# A nanobody interface on a Flavobacterium zinc ribbon protein

The target was a putative zinc ribbon domain-containing protein from Flavobacterium, possibly a single domain of it: MENKILCQSCGMPLDTEAVKGTEKNGLKNNEYCKYCYENGAFKDSNMNLDEMRNNVKNQMKKLELHENAIQKAVNILPMLKRWKS

The starting binder was a 121-residue nanobody: QVQLVESGGGMVQPGGSLRLSCAASGFTFGFYYDSWVRRAPGKGPEWVSYISDDGSRTDYADSVKGRFTISRDNAKNTLYLQMNSLKPEDTALYYCARTVIVYNGITKTIWGQGTQVTVSS

The predicted pose of the binder on its target:
């Protein structure tokens, strides 16, 4: 019962249809989450990897997650499809 | 941050029914699932049931299957536990909990304060 698919922009798990981003025709996108991708495009197309790292850190700090967990989340970002180029 | 407040507990005779509510307020970032967990006197926590954030997936502990039904009303941001055919062993403090899943599958669980259910003759 494991979802092994992560958003290829931020690492958010894509376990449910509600978390998936959308294409222009409204269909769910299976590679990117709704926080990153909507209506067929990245919501912040000019963002770089360091800015994504900071966004992930900031959201996780708001949830009061430990620094060890934050590092685990941030460390996978360079391996995601959006940032490999 | 999300806050969870349970209600609907009380005293009921064996065979009776109660419906617990869990009102969520605040914003939840990420996806999540909601659970009911109970703690009987002198015992550790016992998982009762879970429901996914969109309501499409549910599961129950064997001890309550067929008697308890978890549900949610997302328009009201409220989680429910319908408890039928109650037994004395169902006596416990019942908590709702929200487990938020975020980046790389890291989780955070947020707990309510609990509502007491007492089943006795």
């Amino acid at each position: 019962m494991e979802n092994k698919i992560l958003c290829q922009s931020c690492g958010m798990p894509l376990d449910t249809e509600a978390v998936k981003g959308t294409e222009k025709n409204g269909l769910k996108n299976n590679e990117y989450c709704k926080y990153c991708y909507e209506n067929g495009a990245f919501k912040d197309s000019n963002m770089n990897l360091d800015e994504m790292r900071n966004n992930v850190k900031n959201q996780m700090k708001k949830l009061e997650l430990h620094e060890n967990a934050i590092q685990k989340a941030v460390n996978i970002l360079p391996m995601l499809k959006r940032w490999k180029s | 941050q999300v806050q969870l407040v349970e209600s609907g507990g009380g005293m009921v005779q064996p065979g009776g029914s109660l419906r617990l509510s869990c009102a969520a307020s605040g914003f939840t970032f990420g996806f999540y699932y909601d659970s009911w967990v109970r703690r009987a006197p002198g015992k550790g926590p016992e998982w009762v049931s879970y429901i996914s954030d969109d309501g499409s997936r549910t599961d129950y502990a064997d001890s309550v299957k067929g008697r308890f039904t978890i549900s949610r009303d997302n328009a009201k941001n409220t989680l429910y536990l319908q408890m039928n055919s109650l037994k004395p062993e169902d006596t416990a403090l019942y908590y709702c909990a929200r487990t938020v899943i975020v980046y790389n599958g890291i989780t955070k669980t947020i707990w309510g304060q609990g509502t007491q259910v007492t089943v006795s003759s």

Numbering runs sequentially along each chain, without an antibody scheme. All structures and shifts in binding were computed, and none was checked by experiment.

The site combined target loops, bearing C10 to D15, Y35, C36 and L65, with helical residues including V56, Q59, M60, L63, A73 and I76. Much of it was nonpolar, and the nanobody met it with its CDR1 and CDR3 loops. Each candidate was compared with the template, the best design up to that point. All substitutions were in the binder.

## The surface around target M12 and L65

The first candidate carried V102P/K108W in CDR3. V102 had rested against target M12 and L63, and K108 against target L65. Predicted affinity fell sharply. No reliable bound arrangement emerged, so contacts could not explain the loss, though proline may have distorted the loop or tryptophan crowded it.

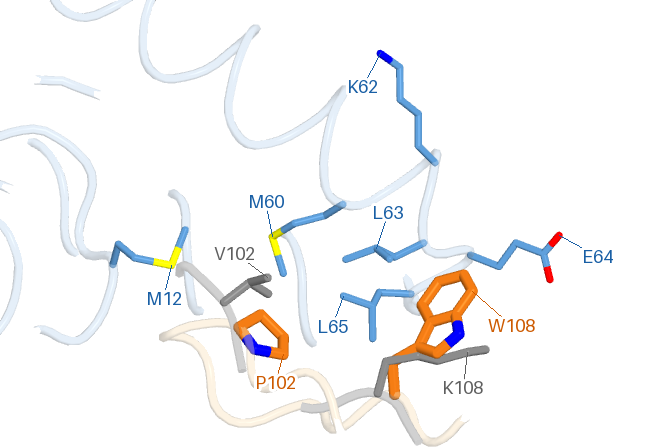
V102P/K108W laid onto the earlier pose near target M12, L63 and L65, with old side chains gray, new ones orange and target residues blue. Only one of the repeated predictions is pictured each time, with dashes for its possible hydrogen bonds; only those that persist from model to model count as bonds in the text.

Next came F29W/Y33R/Y103F. F29 had touched target M12 and Y35, Y33 had no lasting partner, and Y103 sat among target C10, M12, V56, Q59 and M60. Predicted affinity rose, and this became the template. W29 added target C10, C36, N55 and Q59, F103 kept the tyrosine's neighbours, and R33 grazed target D15. Binder V100 also gained target L63. The larger indole probably covered more surface, and losing a hydroxyl may have suited the mostly nonpolar pocket, but neither effect was isolated.

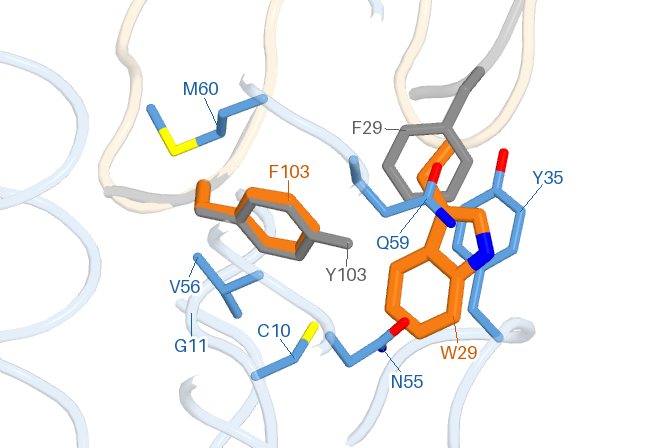
F29W and Y103F with target C10, Y35, N55, V56, Q59 and M60.

R33H/K108L replaced the arginine near target D15 and the lysine on target L65. The predicted effect was strongly negative. L108 touched target L63 and L65, but H33 found no stable partner, W29 lost target C10 and C36, and V100 lost target L63. The pair seemed to disturb packing beyond its own positions.

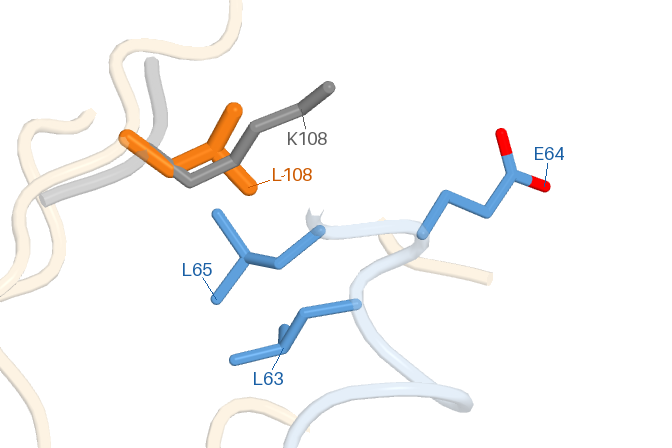
K108L beside target L63, E64 and L65.

In T28N/W29I/F103L, the old threonine had lain on target K62, the tryptophan between target Y35 and Q59, and the phenylalanine in the pocket by target V56 and M60. The candidate was far inferior by the score and could not be placed on the target with confidence. Shrinking two aromatic side chains at once plausibly removed too much packing.

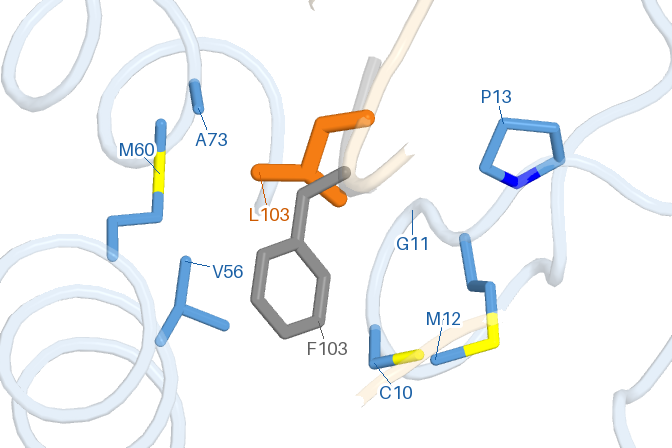
F103L among target C10, M12, V56 and M60.

## The target G11 backbone and the D15 edge

T28V/N104M changed the threonine on target K62 and an asparagine that hydrogen-bonded to the backbones of target G11 and K72 while touching target A73 and I76. Predicted binding was improved, and both substitutions entered the template. V28 reached target Q59, K62 and L63. M104 gave up the bond to target K72 but kept the other contacts, including the G11 bond, which runs between main chains. F103 gained target G11, and I106 lost target K72. Both substituted positions faced carbon-rich surfaces, where nonpolar side chains may have been cheaper to bury.

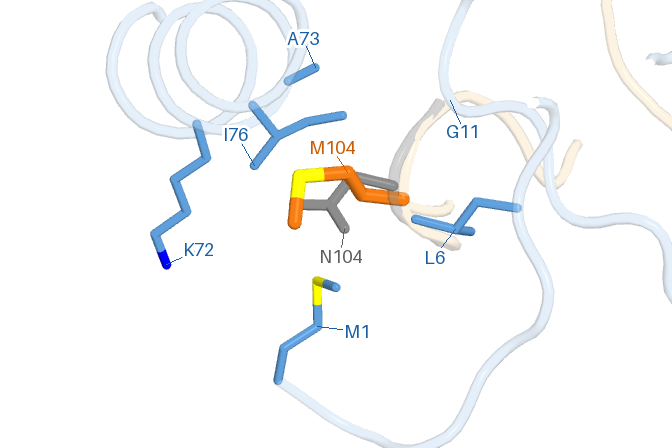
N104M with target G11, K72, A73 and I76.

M104S/G105L then altered that methionine, on target A73 and I76, and a glycine that skimmed target K4 and P13. Predicted affinity decreased greatly. S104 retained only the backbone bond to target G11, L105 met target P13, and W29 lost target C36 and N55. Serine was probably too short to cover the helix, and the loop may also have needed glycine's flexibility.

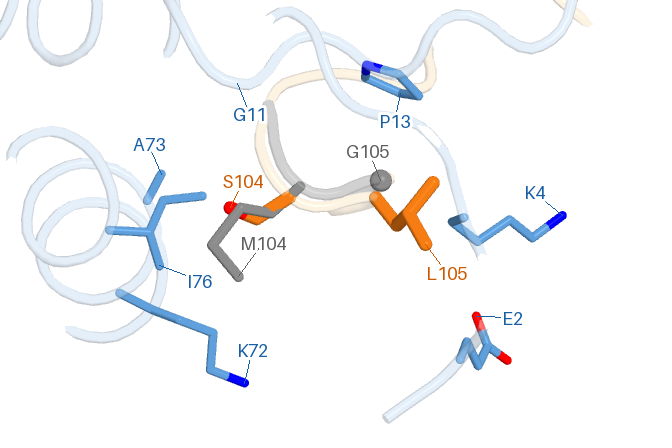
M104S/G105L near target K4, G11, P13, A73 and I76.

With F31R/I101V, the residues replaced were a ring lying on target P13 and D15 and an isoleucine in marginal contact with target M12 and P13. Predicted binding was essentially unchanged, and the template stayed. R31 formed a salt bridge with target D15 and touched target T16, V101 remained peripheral, and W29 lost target N55. The cost of stripping water from the charges may have offset their attraction.

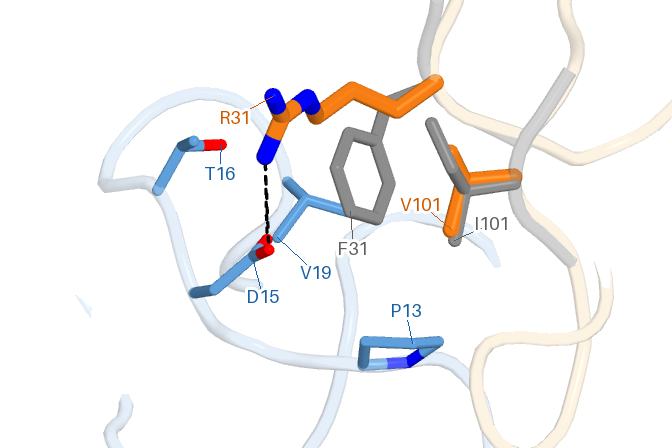
F31R/I101V with target P13, D15, T16 and V19.

G30V/M104W involved two backbone hydrogen-bonding residues: G30 bonded to target Y35, and M104 to target G11 while covering target A73 and I76. Predicted affinity fell steeply, and modelling gave no trustworthy complex. Valine may have strained a backbone shape open to glycine, or tryptophan may have been too bulky against the helix.

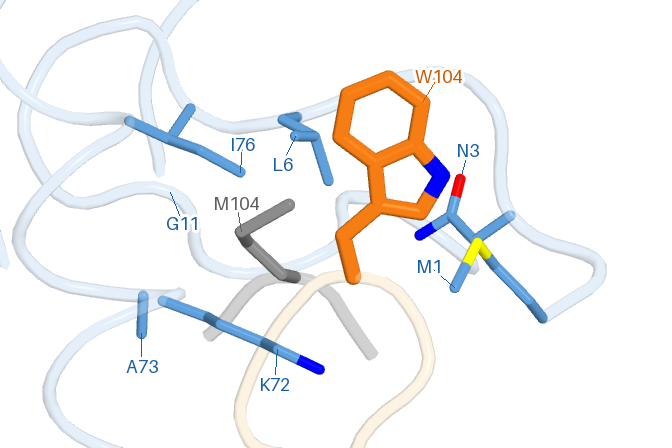
M104W near target L6, G11, K72, A73 and I76.

F31L/I101T again replaced the ring on target P13 and D15 and the isoleucine at the fringe of target M12 and P13. Predicted affinity increased, making this the template. L31 settled against target M12 and V19, T101 still made little contact, and V102 gained target M60. Leucine's nonpolar partners probably suited it better than aspartate had suited phenylalanine, although threonine could also have contributed.

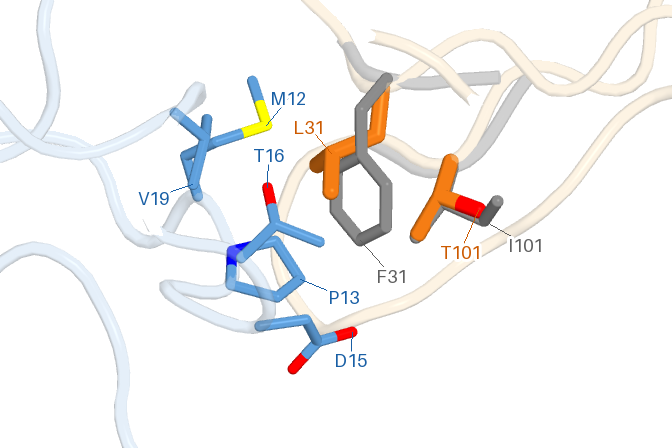
F31L/I101T with target M12, P13, D15 and V19.

## Target Y35 and the neighbouring helices

In W29F/L31Y, the outgoing tryptophan had spanned target C10, Y35, C36, N55 and Q59, and the leucine target M12 and V19. Predicted binding was greatly reduced. F29 kept only target Y35 and Q59, including a backbone hydrogen bond with the latter. Y31 hydrogen-bonded to target D15 instead of meeting the nonpolar pair, and binder F27 lost target Y35. The new polar contact apparently did not repay the lost packing.

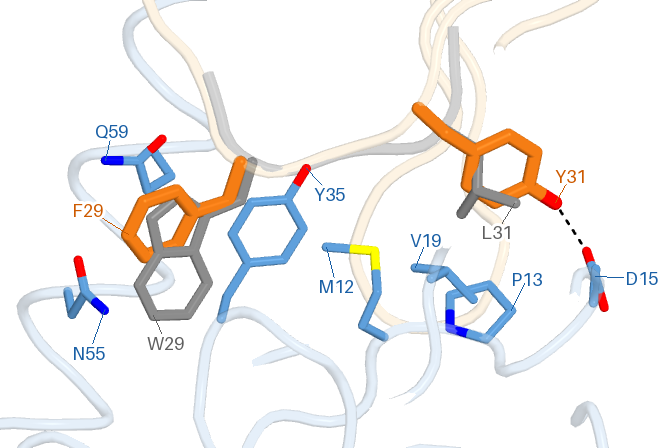
W29F/L31Y with target M12, D15, V19, Y35, N55 and Q59.

F27Q/D54S changed a CDR1 ring on target Y35 and a CDR2 aspartate on target A18. The predicted effect was about neutral, so neither was carried forward. Both contacts disappeared, while Q27 preserved a backbone hydrogen bond with target K62. These side chains likely contributed little, unless their effects cancelled.

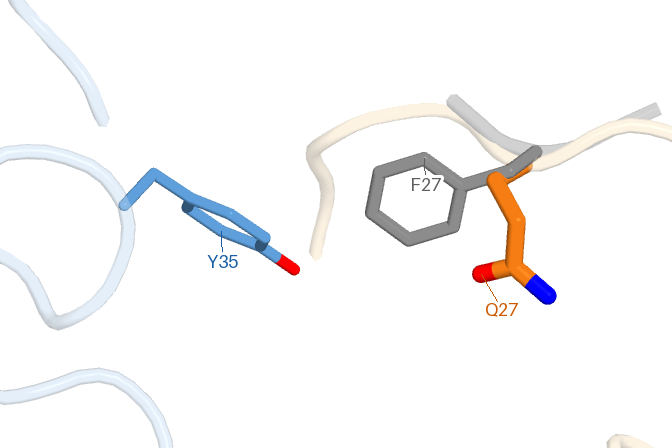
F27Q beside target Y35.

F103M/M104S/I106M affected the ring in the pocket by target M60, the methionine on target K72, A73 and I76, and an isoleucine on target M60, L65 and A69. This candidate was inferior by the score. M103 lost target M60, S104 kept just target A73 and the G11 backbone bond, and M106 lost target L65. Thinner packing across all three positions was the likely cause.

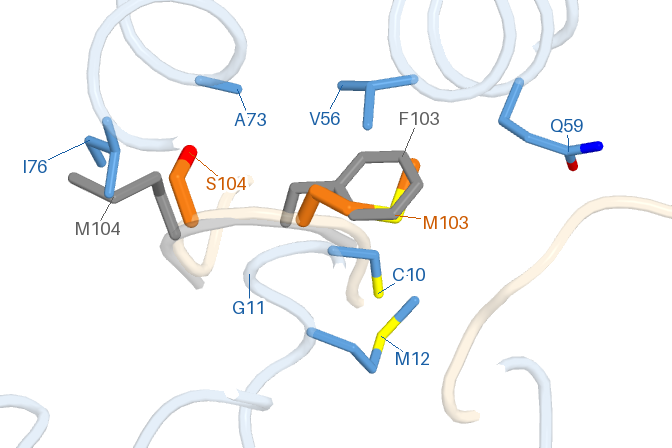
F103M and M104S with target G11, M12, V56, Q59, A73 and I76.

G30E/G105M put side chains on two glycines, one bonded through its backbone to target Y35 and the other brushing target P13. Predicted affinity fell by a large margin. E30 kept that bond and formed a salt bridge with target K34, M105 reached target L6 and P13, and W29 and L31 gained target M12 and P13, respectively. However, F27 lost target Y35 and its bond to target K62, and V28 lost target Q59. Accommodating the new side chains may have shifted CDR1 or strained the loops.

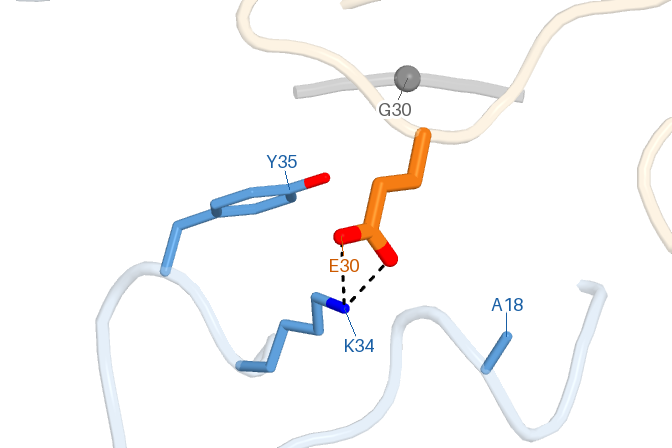
G30E near target A18, K34 and Y35, with the old binder laid onto the new pose.

For V102F/M104T, the earlier contacts were valine on target M60 and methionine on target K72, A73 and I76. The predicted effect was large and negative. F102 spread over target M12, Q59, M60, L63 and L65, and W29 gained target M12. Meanwhile T104 lost target K72, F103 lost target G11, and I106 lost target M60. The added ring may have crowded its neighbours, though shortening residue 104 could have mattered as much.

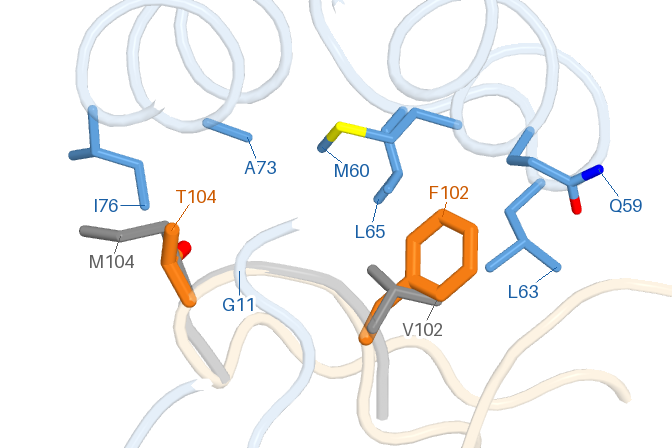
V102F/M104T with target G11, M60, L63, L65, A73 and I76.

W29P/G105W replaced the tryptophan spanning target C10, Y35, C36, N55 and Q59, along with the glycine near target P13. Predicted binding was reduced. P29 touched only target Y35 and Q59 and lacked the backbone bond to Q59, as might be expected without an amide hydrogen. W105 reached target K4, P13 and D15, L31 traded target M12 for P13, and F27 lost its bond to target K62. Extra surface at the rim seemingly could not compensate for a loosened CDR1.

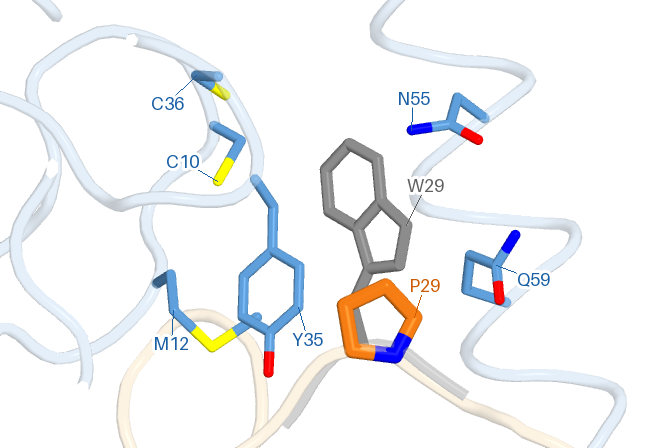
W29P among target C10, Y35, C36, N55 and Q59.

W29M/L31M substituted the same tryptophan and the leucine on target M12 and V19. Predicted affinity decreased. M29 held target Y35 and Q59 and the backbone bond, M31 held only target V19, and F27 lost target Y35. Methionine is also hydrophobic, which suggested that shape and reach mattered here too.

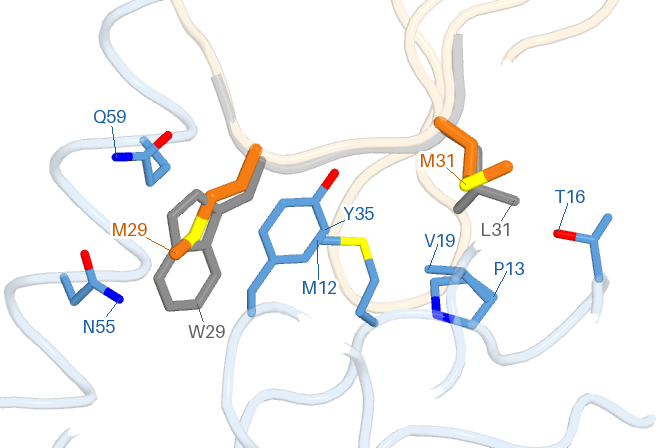
W29M/L31M with target M12, V19, Y35, N55 and Q59.

V28L/W29T changed the valine on target Q59, K62 and L63 and the tryptophan stretching from target C10 and C36 to Q59. By the score, the candidate was far inferior. L28 retained only target L63, and T29 only target Y35 and Q59 with the backbone bond. F27 lost target Y35 and K62, and L31 lost target M12, so much of CDR1 appeared to have loosened.

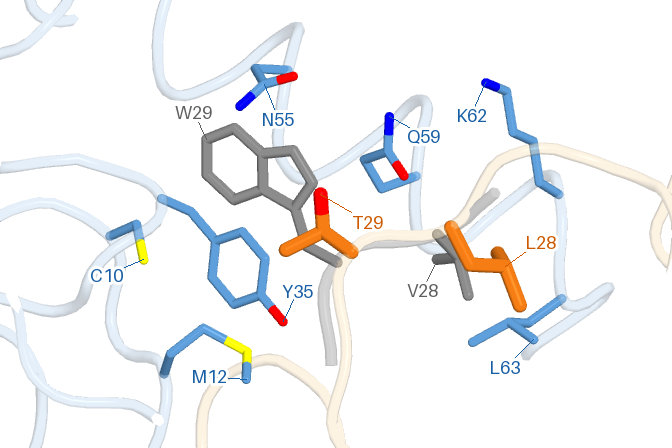
V28L/W29T with target C10, Y35, N55, Q59, K62 and L63.

## The whole interface

The best design carried T28V/F29W/F31L/Y33R/I101T/Y103F/N104M. It was far superior to the start by the score, and its interface was predicted with confidence.

Its sequence was: QVQLVESGGGMVQPGGSLRLSCAASGFVWGLYRDSWVRRAPGKGPEWVSYISDDGSRTDYADSVKGRFTISRDNAKNTLYLQMNSLKPEDTALYYCARTVTVFMGITKTIWGQGTQVTVSS

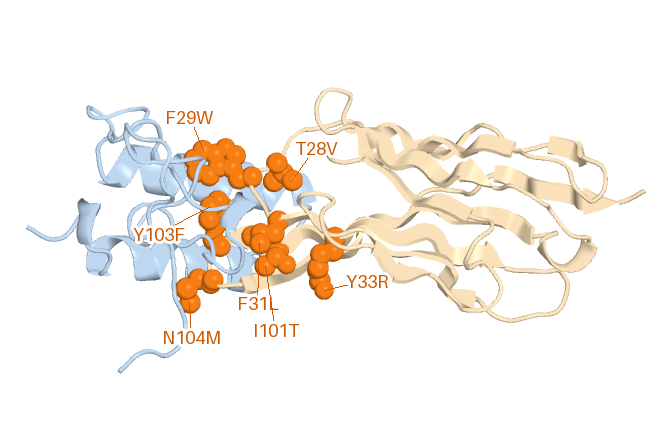
The whole final complex, with the target pale blue, the binder pale orange and side chains that differ from the start as orange spheres.

The predictions favored a binder with two aromatic anchors: W29 across target C10, Y35, C36, N55 and Q59, and F103 in the pocket lined by target C10, G11, M12, V56, Q59 and M60. Around them they favored fitted nonpolar side chains: V28 on target Q59, K62 and L63, L31 on target M12 and V19, compact V102 and branched I106 on target M60, and a long, flexible M104 over target K72, A73 and I76. Backbone hydrogen bonds from binder positions 27, 29, 30 and 104 to target K62, Q59, Y35 and G11, respectively, appeared to align the loops.

The predictions disfavored candidates that replaced W29, F103, M104 or K108, put proline or a ring at 102, or added side chains to G30 or G105. Those with new salt bridges to target D15 or K34 brought no predicted gain, while binder positions 27 and 54 tolerated the polar replacements tried. Because substitutions always came in groups, these preferences remained inferences, but together they favored preserving the close nonpolar fit of the core over adding contacts at its edge.